# Changing a nanobody against a class IV aminotransferase

Target, a class IV aminotransferase from Gammaproteobacteria: MPNNNIIDERNSNIQIYINGSFYLRDDAKISVFDSGFLLGDGIWEGIRLVKNEWLFIDEHIDRLIEGCLAVDITLDLSRDEIKEAILETQKINNMTDSAHARVMITRGDKIKPFQQPSLSTSGINFIIIMEHSSESPNLNGIKLVTVPQVRGLPMSQDPKLNSHSKLNCIIACIQANKAGGDEALMLDHMDL

Starting nanobody, numbered sequentially along its chain: QVQLVESGGGLVQAGGSLRLSCAASRSLFRFSIIGWYRQAPGKQRELVADIDPGGSTNYADSVKGRFTIARDNAKNTAYLQMNSLKPEDTAVYYCNARGQRGGSLDLWGQGTQVTVSS

Predicted starting complex, target first:
Amino acid sequence: MPNNNIIDERNSNIQIYINGSFYLRDDAKISVFDSGFLLGDGIWEGIRLVKNEWLFIDEHIDRLIEGCLAVDITLDLSRDEIKEAILETQKINNMTDSAHARVMITRGDKIKPFQQPSLSTSGINFIIIMEHSSESPNLNGIKLVTVPQVRGLPMSQDPKLNSHSKLNCIIACIQANKAGGDEALMLDHMDL
Amino acid sequence: QVQLVESGGGLVQAGGSLRLSCAASRSLFRFSIIGWYRQAPGKQRELVADIDPGGSTNYADSVKGRFTIARDNAKNTAYLQMNSLKPEDTAVYYCNARGQRGGSLDLWGQGTQVTVSS
Repeated sequence: MPNNNIIDERNSNIQIYINGSFYLRDDAKISVFDSGFLLGDGIWEGIRLVKNEWLFIDEHIDRLIEGCLAVDITLDLSRDEIKEAILETQKINNMTDSAHARVMITRGDKIKPFQQPSLSTSGINFIIIMEHSSESPNLNGIKLVTVPQVRGLPMSQDPKLNSHSKLNCIIACIQANKAGGDEALMLDHMDL
Repeated sequence: QVQLVESGGGLVQAGGSLRLSCAASRSLFRFSIIGWYRQAPGKQRELVADIDPGGSTNYADSVKGRFTIARDNAKNTAYLQMNSLKPEDTAVYYCNARGQRGGSLDLWGQGTQVTVSS
């Protein structure tokens, strides 16, 4: 299958924001003890830039903060500090038209690789990855395939959280691809 | 504009104490390793002490047991308490803020003179 995603060459030299500092793409790294990597213990948002405007940026920042509160991540960042970091990252990357930002907060580095939140003692990791988007929307449509993978129960993990724990969705995507589709349509427990 | 502001230097007799302060903006302070360096005339700048965002400290051997670095997150300020001062502690003391894993962040203050007389 041909890849519909076109690589924008400008993304080879992007600078990635990590905790108040910028890194070239190949140098942007986190610890293997980061709780987001270890356990999916983090919250994220995707925000689009269109004609020098970040669409719904305030609503995205609110949802990011609400997600952190929902999992008791101590977020010692104001709304304005988060927004300022996004704007600084835009500026250093000279992005004035179509772009996408992945804004991530994890509980941070753990002193031991175990699940207890109290083992994260170095504060959060706050990460912004921005990329130029040179691709037009795919106008050929997509094939949706109903898959066996079922959406998680809200009481076990609220699917409205934008957590880093995306394995359920990844498995659904694998099932759709194996069935010849482009994307998965997941049922919930009530549809079965 | 982000800057580091040192204060607390001065002249003190041997055996005395001083407390240096380094104030930073909230966002800079939150993520940075804050360090104190010193430079005596004719010598290279050397690390005295640093403290990471989580409160872990590191000290040069020459100051262990005499100097204490601390951070006050409410005031976005790091302190270097210098006790039992010796004439060889005489130097310009610089505050530094840098990223935990390098990167573009590496900021220096203007320096504050500490002079220890015998």

All structures and outcomes here come from computer predictions, not from assays.

## Arginine in place of Phe31, glutamine in place of Arg101

The starting binder could not be placed reliably on the target, so neither Phe31 in CDR1 nor Arg101 in CDR3 had known partners. Predicted binding was weaker with these changes. The variant's placement was also uncertain, leaving no contacts to explain why.

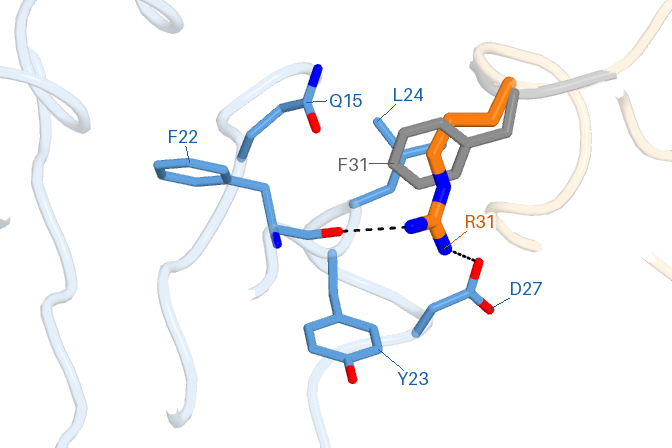
Arginine in place of binder Phe31 near target Phe22 and Tyr23, with the old binder overlaid on the new pose (old side chain gray, new orange, target residues blue). Dashes in these pictures mark polar contacts in a single prediction; the discussion ignores those that don't recur across predictions.

## Tyrosine in place of Arg101, glutamate in place of Asp106

Neither of these binder CDR3 residues had established contacts. The variant, which lost a positive charge and lengthened an acidic side chain, was a poorer predicted binder. Its pose remained unresolved.

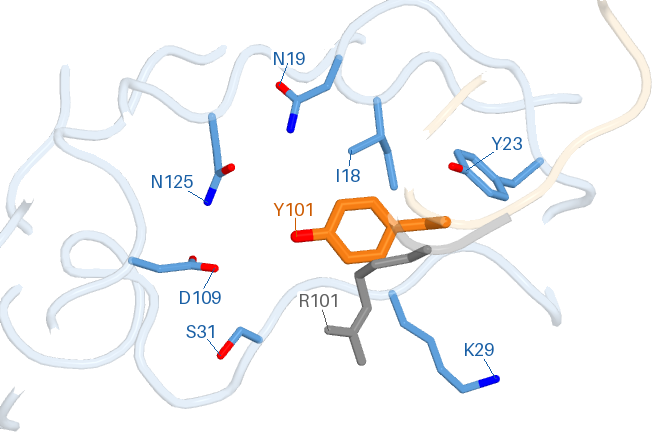
Tyrosine in place of binder Arg101, with target Tyr23, Lys29 and Asp109.

## Serine, histidine, tryptophan and leucine in place of Phe31, Gly54, Arg101 and Ser104

These changes spanned all three binder loops, at positions with no known partners. Predicted affinity decreased. Redistributing bulk this way produced no dependable pose.

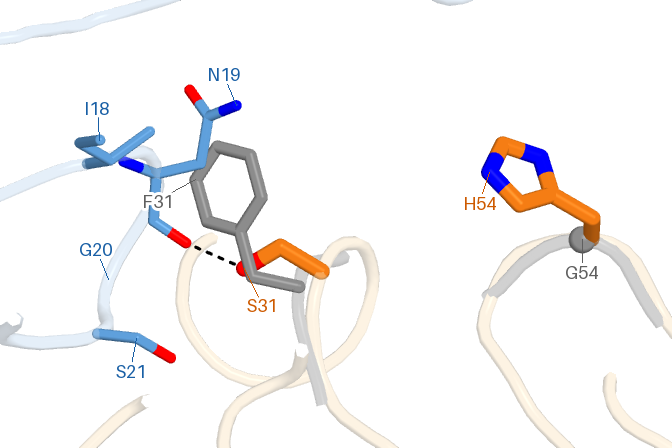
Serine and histidine in place of binder Phe31 and Gly54 near target Asn19 and Ser21, with the old binder overlaid on the new pose.

## Leucine in place of Arg30, isoleucine in place of Gly103

Binder Arg30 in CDR1 and Gly103 in CDR3, neither with defined contacts, both became hydrophobic. The variant scored below the starting design in the prediction and still lacked a credible interface.

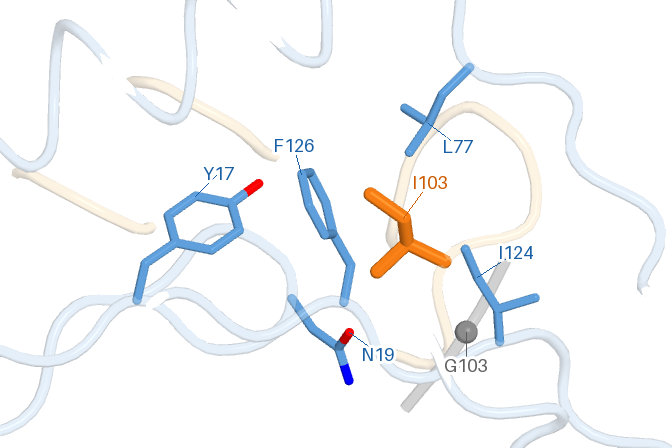
Isoleucine in place of binder Gly103 near target Tyr17 and Leu77, with the old binder overlaid on the new pose.

## Tyrosine, isoleucine, tyrosine and alanine in place of Ser27, Arg30, Gly103 and Ser104

What these binder CDR1 and CDR3 residues touched was unknown. With the added aromatic and nonpolar surface, predicted binding was weaker. No trustworthy pose emerged to suggest a cause.

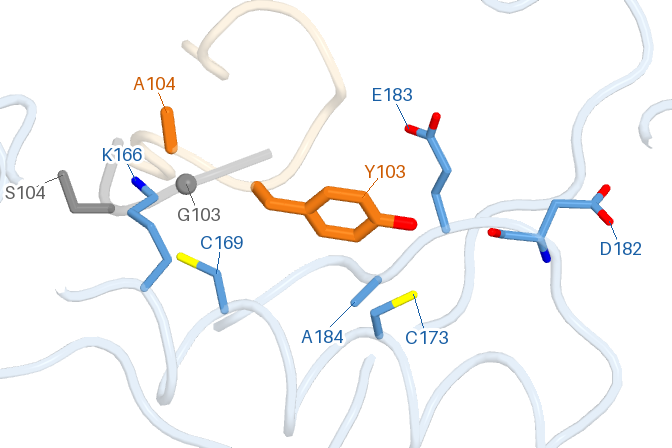
Tyrosine and alanine in place of binder Gly103 and Ser104 near target Lys166 and Glu183, with the old binder overlaid on the new pose.

## Lysine in place of Arg101, alanine in place of Gly102

These conservative changes affected binder CDR3 neighbours without assigned partners. Predicted affinity was about the same. The placement stayed uncertain, and the starting sequence remained the working design.

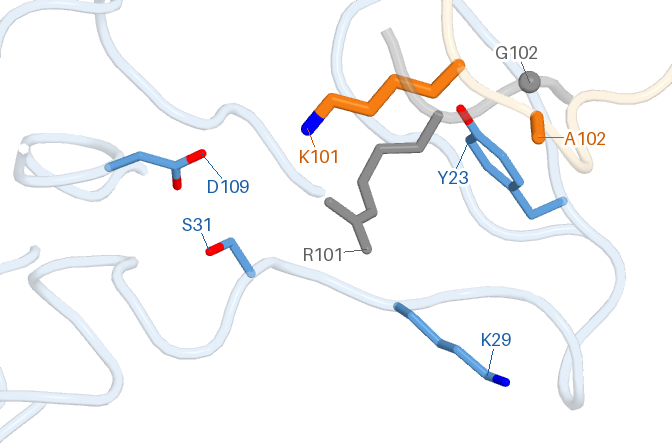
Lysine and alanine in place of binder Arg101 and Gly102, with target Tyr23 and Lys29.

## Glycine in place of Leu28, glutamine in place of Arg101

Binder Leu28 in CDR1, like Arg101, had no reliable contacts. Predicted binding was stronger, and this variant became the working design.

A defined pose appeared. Binder Gln101 lay against target Tyr23, formed a backbone hydrogen bond with it, and also bonded to the backbone of target Lys29. Binder Gly28 only grazed target Gly20. Since Gln101 had not sufficed alongside Arg31, the room or flexibility that glycine gave CDR1 may have mattered.

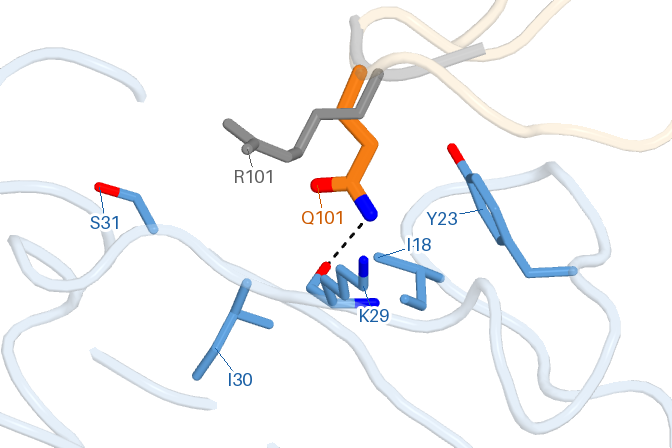
Glutamine in place of binder Arg101, with target Tyr23 and Lys29.

## Leucine in place of Gly28, histidine in place of Arg30

Binder Gly28 brushed target Gly20, while binder Arg30 formed salt bridges with target Asp76 and Glu81 and a hydrogen bond to the Asp76 backbone. Predicted affinity decreased sharply.

The defined pose vanished. Histidine, shorter and mostly neutral, probably served that acidic patch poorly, though the restored leucine could also have been responsible.

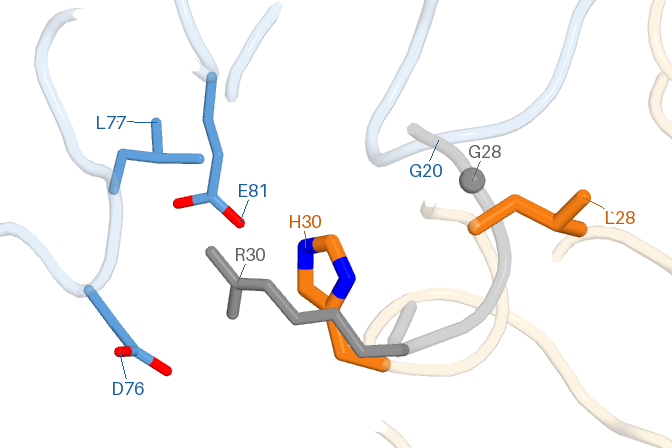
Leucine and histidine in place of binder Gly28 and Arg30 near target Gly20, Asp76 and Glu81, overlaid on the earlier design's pose.

## Lysine, arginine, arginine and isoleucine in place of Arg30, Gln100, Gly102 and Leu105

Binder Arg30 held the acidic patch, and Gln100 and Gly102 skimmed target Tyr23. Binder Leu105 rested on target Gln15, Phe22, Tyr23 and Leu24, pairing backbones with Phe22. The variant was a better predicted binder, and all four changes were carried forward.

Binder Arg100 reached the backbone of target Ser122 with a new hydrogen bond, a possible but unisolated source of the gain. Ile105 kept leucine's contacts, and Arg102 made only glancing ones. Lys30 retained the target Glu81 salt bridge and Asp76 backbone bond, but not the Asp76 salt bridge. Binder Gln101 lost its bond to target Lys29.

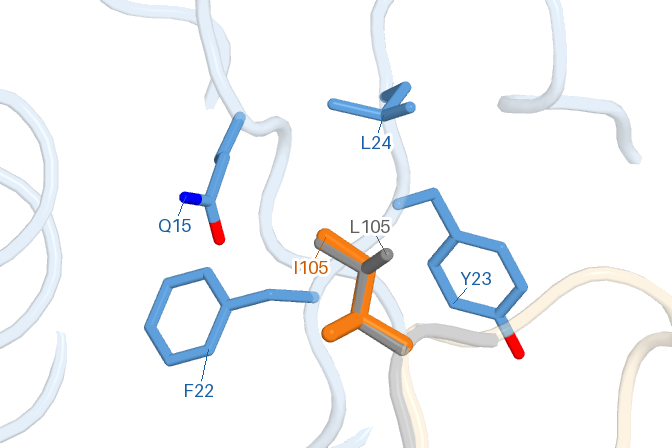
Isoleucine in place of binder Leu105, with target Gln15, Phe22, Tyr23 and Leu24.

## Arginine in place of Phe31, glutamine in place of Ser32

In CDR1, binder Phe31 lay against target Asn19, Gly20 and Leu77, while Ser32 hardly reached target Gly20 and Ser21. Predicted binding was much stronger, making this the working design.

Binder Arg31 still packed against target Asn19 and Leu77 and added a salt bridge to Asp76. The longer Gln32 hydrogen-bonded to target Ser21 and the Gly20 backbone. Binder Ser27 also gained packing with target Glu81 and hydrogen bonds to Glu84. This polar network plausibly explained the gain. Arg31 had been in the unsuccessful first variant, so its value may have depended on the surrounding residues.

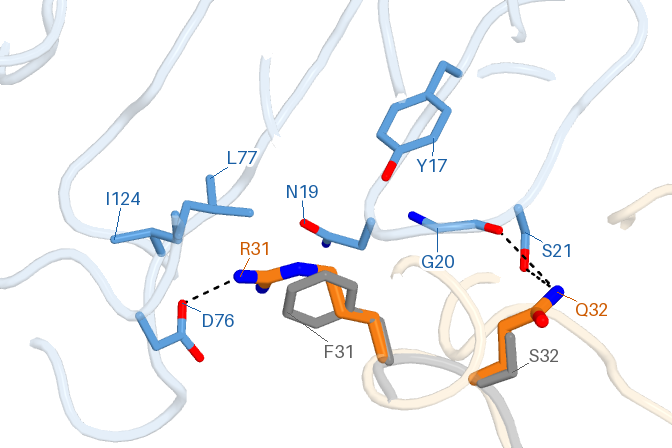
Arginine and glutamine in place of binder Phe31 and Ser32, with target Asn19, Gly20, Ser21 and Asp76.

## Glutamine in place of Arg26, phenylalanine in place of Ile105

Binder Arg26 in CDR1 formed a salt bridge with target Glu88 and bonded to the Gly20 backbone. Binder Ile105 covered the strand around target Phe22. The variant scored far below the working design in the prediction.

Binder Phe105 kept the same partners, but Gln26 lost both bonds, and Ser27 shifted from target Glu81 and Glu84 to Glu88. The missing charge was a likely cause, although the ring's bulk could have contributed.

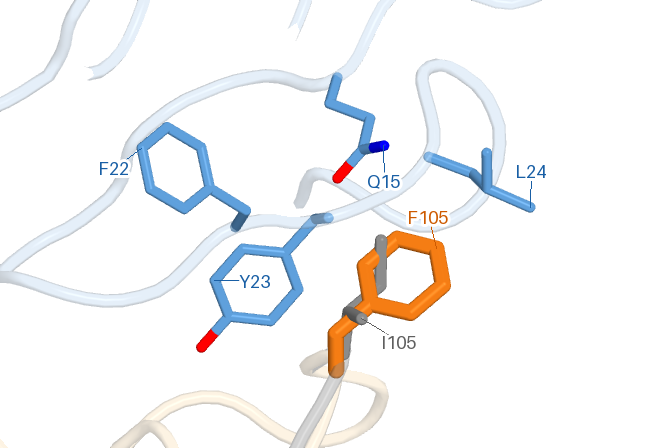
Phenylalanine in place of binder Ile105, with target Gln15, Phe22, Tyr23 and Leu24.

## Aspartate in place of Gly28, proline in place of Gly103

Binder Gly28 lightly touched target Tyr17 and Gly20, as Gly103 did target Tyr23 and Asp27. Predicted affinity decreased greatly.

Binder Asp28 hydrogen-bonded to target Tyr17, and Pro103 packed against target Asp27. However, binder Arg26 lost its bond to target Gly20, and Ser27 its backbone bond to target Glu84. The new contacts may have come at the expense of loop shapes that glycine allowed.

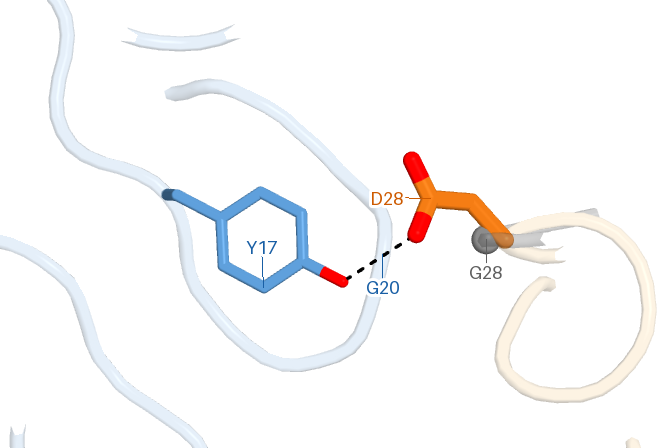
Aspartate in place of binder Gly28, with target Tyr17 and Gly20.

## Asparagine in place of Ser27, threonine in place of Ser104

Binder Ser27 touched target Glu81 and bonded to Glu84 through both side chain and backbone. Binder Ser104 leaned on target Tyr23. This variant was a poorer predicted binder.

Binder Thr104 added a hydrogen bond to target Tyr23, but Asn27 lost the backbone bond, and Arg100 no longer packed against target Asn19. Slightly larger side chains may have unsettled a close fit.

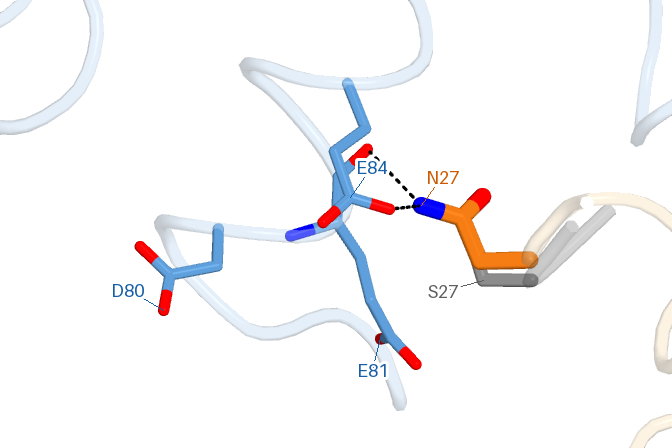
Asparagine in place of binder Ser27, with target Glu81 and Glu84.

## Serine, proline, glutamate and threonine in place of Arg31, Gln32, Arg98 and Gly99

Binder Arg31 and Gln32 bonded to target Asp76, Gly20 and Ser21. In CDR3, Arg98 grazed target Ser21, and Gly99 made a backbone hydrogen bond to it. Predicted binding was far weaker.

No reliable pose survived. Removing bonding side chains and reversing a charge probably dismantled the polar network, but no single change could be blamed.

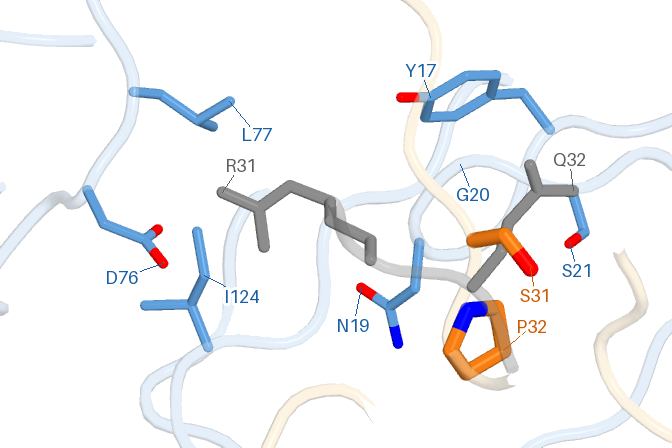
Serine and proline in place of binder Arg31 and Gln32 near target Gly20, Ser21 and Asp76, overlaid on the earlier design's pose.

## Isoleucine, arginine, tyrosine and arginine in place of Gly28, Lys30, Gln101 and Ile105

Binder Gly28 sat near target Gly20, Lys30 paired with target Glu81, and Gln101 and Ile105 both lay against target Tyr23. Predicted affinity decreased steeply.

Binder Arg30 kept lysine's bonds, Ile28 packed against target Gly20, and Tyr101 added packing and hydrogen bonds to target Asp109 and Asn125. Binder Arg105 bonded to target Gln15 but left Tyr23, and Arg100 left target Asn19. The added contacts did not explain the result; crowding at position 28 or charge on a hydrophobic patch might have outweighed them.

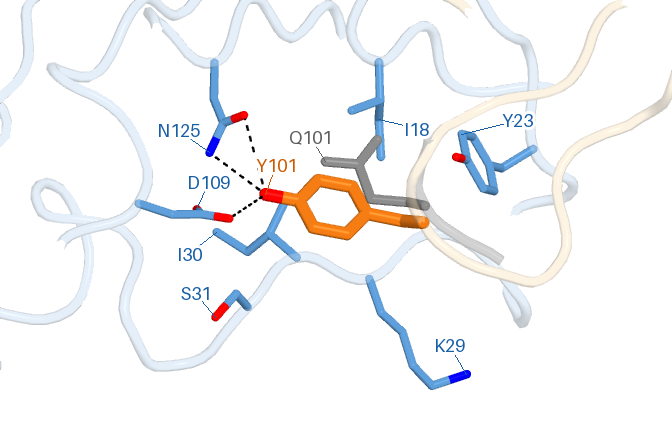
Tyrosine in place of binder Gln101, with target Tyr23, Asp109 and Asn125.

## Serine in place of Gly28, aspartate in place of Gly99

Binder Gly28 skimmed target Tyr17 and Gly20, and Gly99 bonded through its backbone to target Ser21. The variant was a much poorer predicted binder.

Its placement became uncertain. Either position may have needed glycine's small size or backbone freedom.

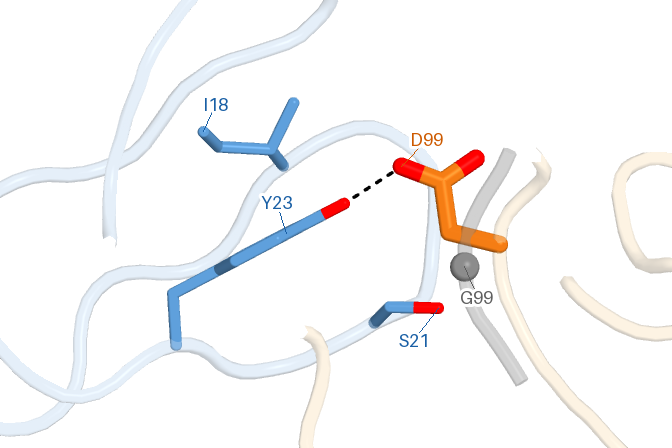
Aspartate in place of binder Gly99, with target Ile18, Ser21 and Tyr23.

## Glutamine in place of Arg31, phenylalanine in place of Ser104

Binder Arg31 paired with target Asp76 and packed against Asn19 and Leu77, while Ser104 touched target Tyr23. Predicted binding was weaker.

Binder Gln31 bonded to target Tyr17 but gave up Asp76 and Leu77, and Phe104 found no new partner. A neutral hydrogen bond probably could not replace the salt bridge.

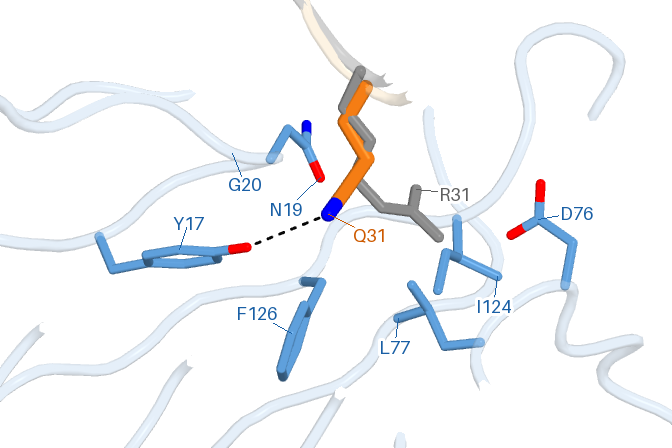
Glutamine in place of binder Arg31, with target Tyr17, Asp76 and Leu77.

## Histidine in place of Arg26, glutamate in place of Arg100

Binder Arg26 bonded to target Glu88 and Gly20, while Arg100 packed against target Asn19 and bonded to the Ser122 backbone. The prediction scored this variant below the working design.

Both replacements made only faint contacts, and binder Ser27 again moved from target Glu84 to Glu88. That shift accompanied both substitutions of Arg26, suggesting that arginine held CDR1 in position.

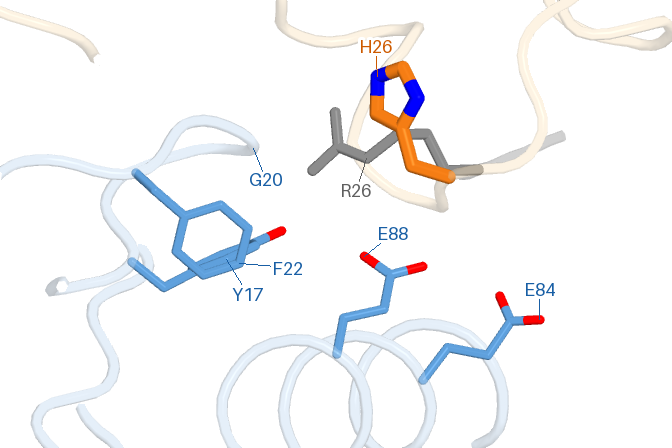
Histidine in place of binder Arg26, with target Gly20, Glu84 and Glu88.

## The final design and what the predictions favor

The best design carried Gly28, Lys30, Arg31, Gln32, Arg100, Gln101, Arg102 and Ile105. It had a confidently modelled interface and far stronger predicted binding than the start.

Final sequence: QVQLVESGGGLVQAGGSLRLSCAASRSGFKRQIIGWYRQAPGKQRELVADIDPGGSTNYADSVKGRFTIARDNAKNTAYLQMNSLKPEDTAVYYCNARGRQRGSIDLWGQGTQVTVSS

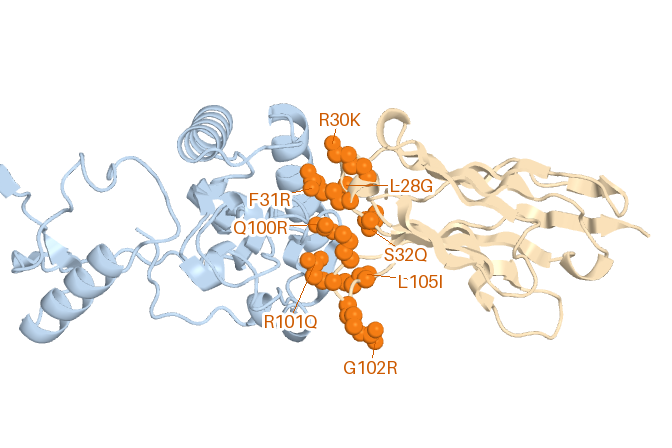
The final complex, with the target pale blue, the binder pale orange and side chains that differ from the start as orange spheres.

In CDR1, the predictions favored long, positive side chains facing the target's acidic residues: binder Arg26 for target Glu88, Lys30 for Glu81, and Arg31 for Asp76. Small, polar binder Ser27 suited target Glu84, and binder Gln32 reached target Gly20 and Ser21.

In CDR3, they favored following the target's strand from Ser21 to Leu24, with backbone bonds from binder Gly99, Gln101 and position 105. Binder Arg100 reached target Ser122, Ser104 sufficed against target Tyr23, and an aliphatic residue at 105 suited the patch around target Phe22.

Because changes always came in groups, these preferences remained inferences. The predictions argued against removing CDR1's positive charges, replacing binder Gly28 or Gly99, and adding bulk or charge at 105 or elsewhere for new contacts that displaced existing ones.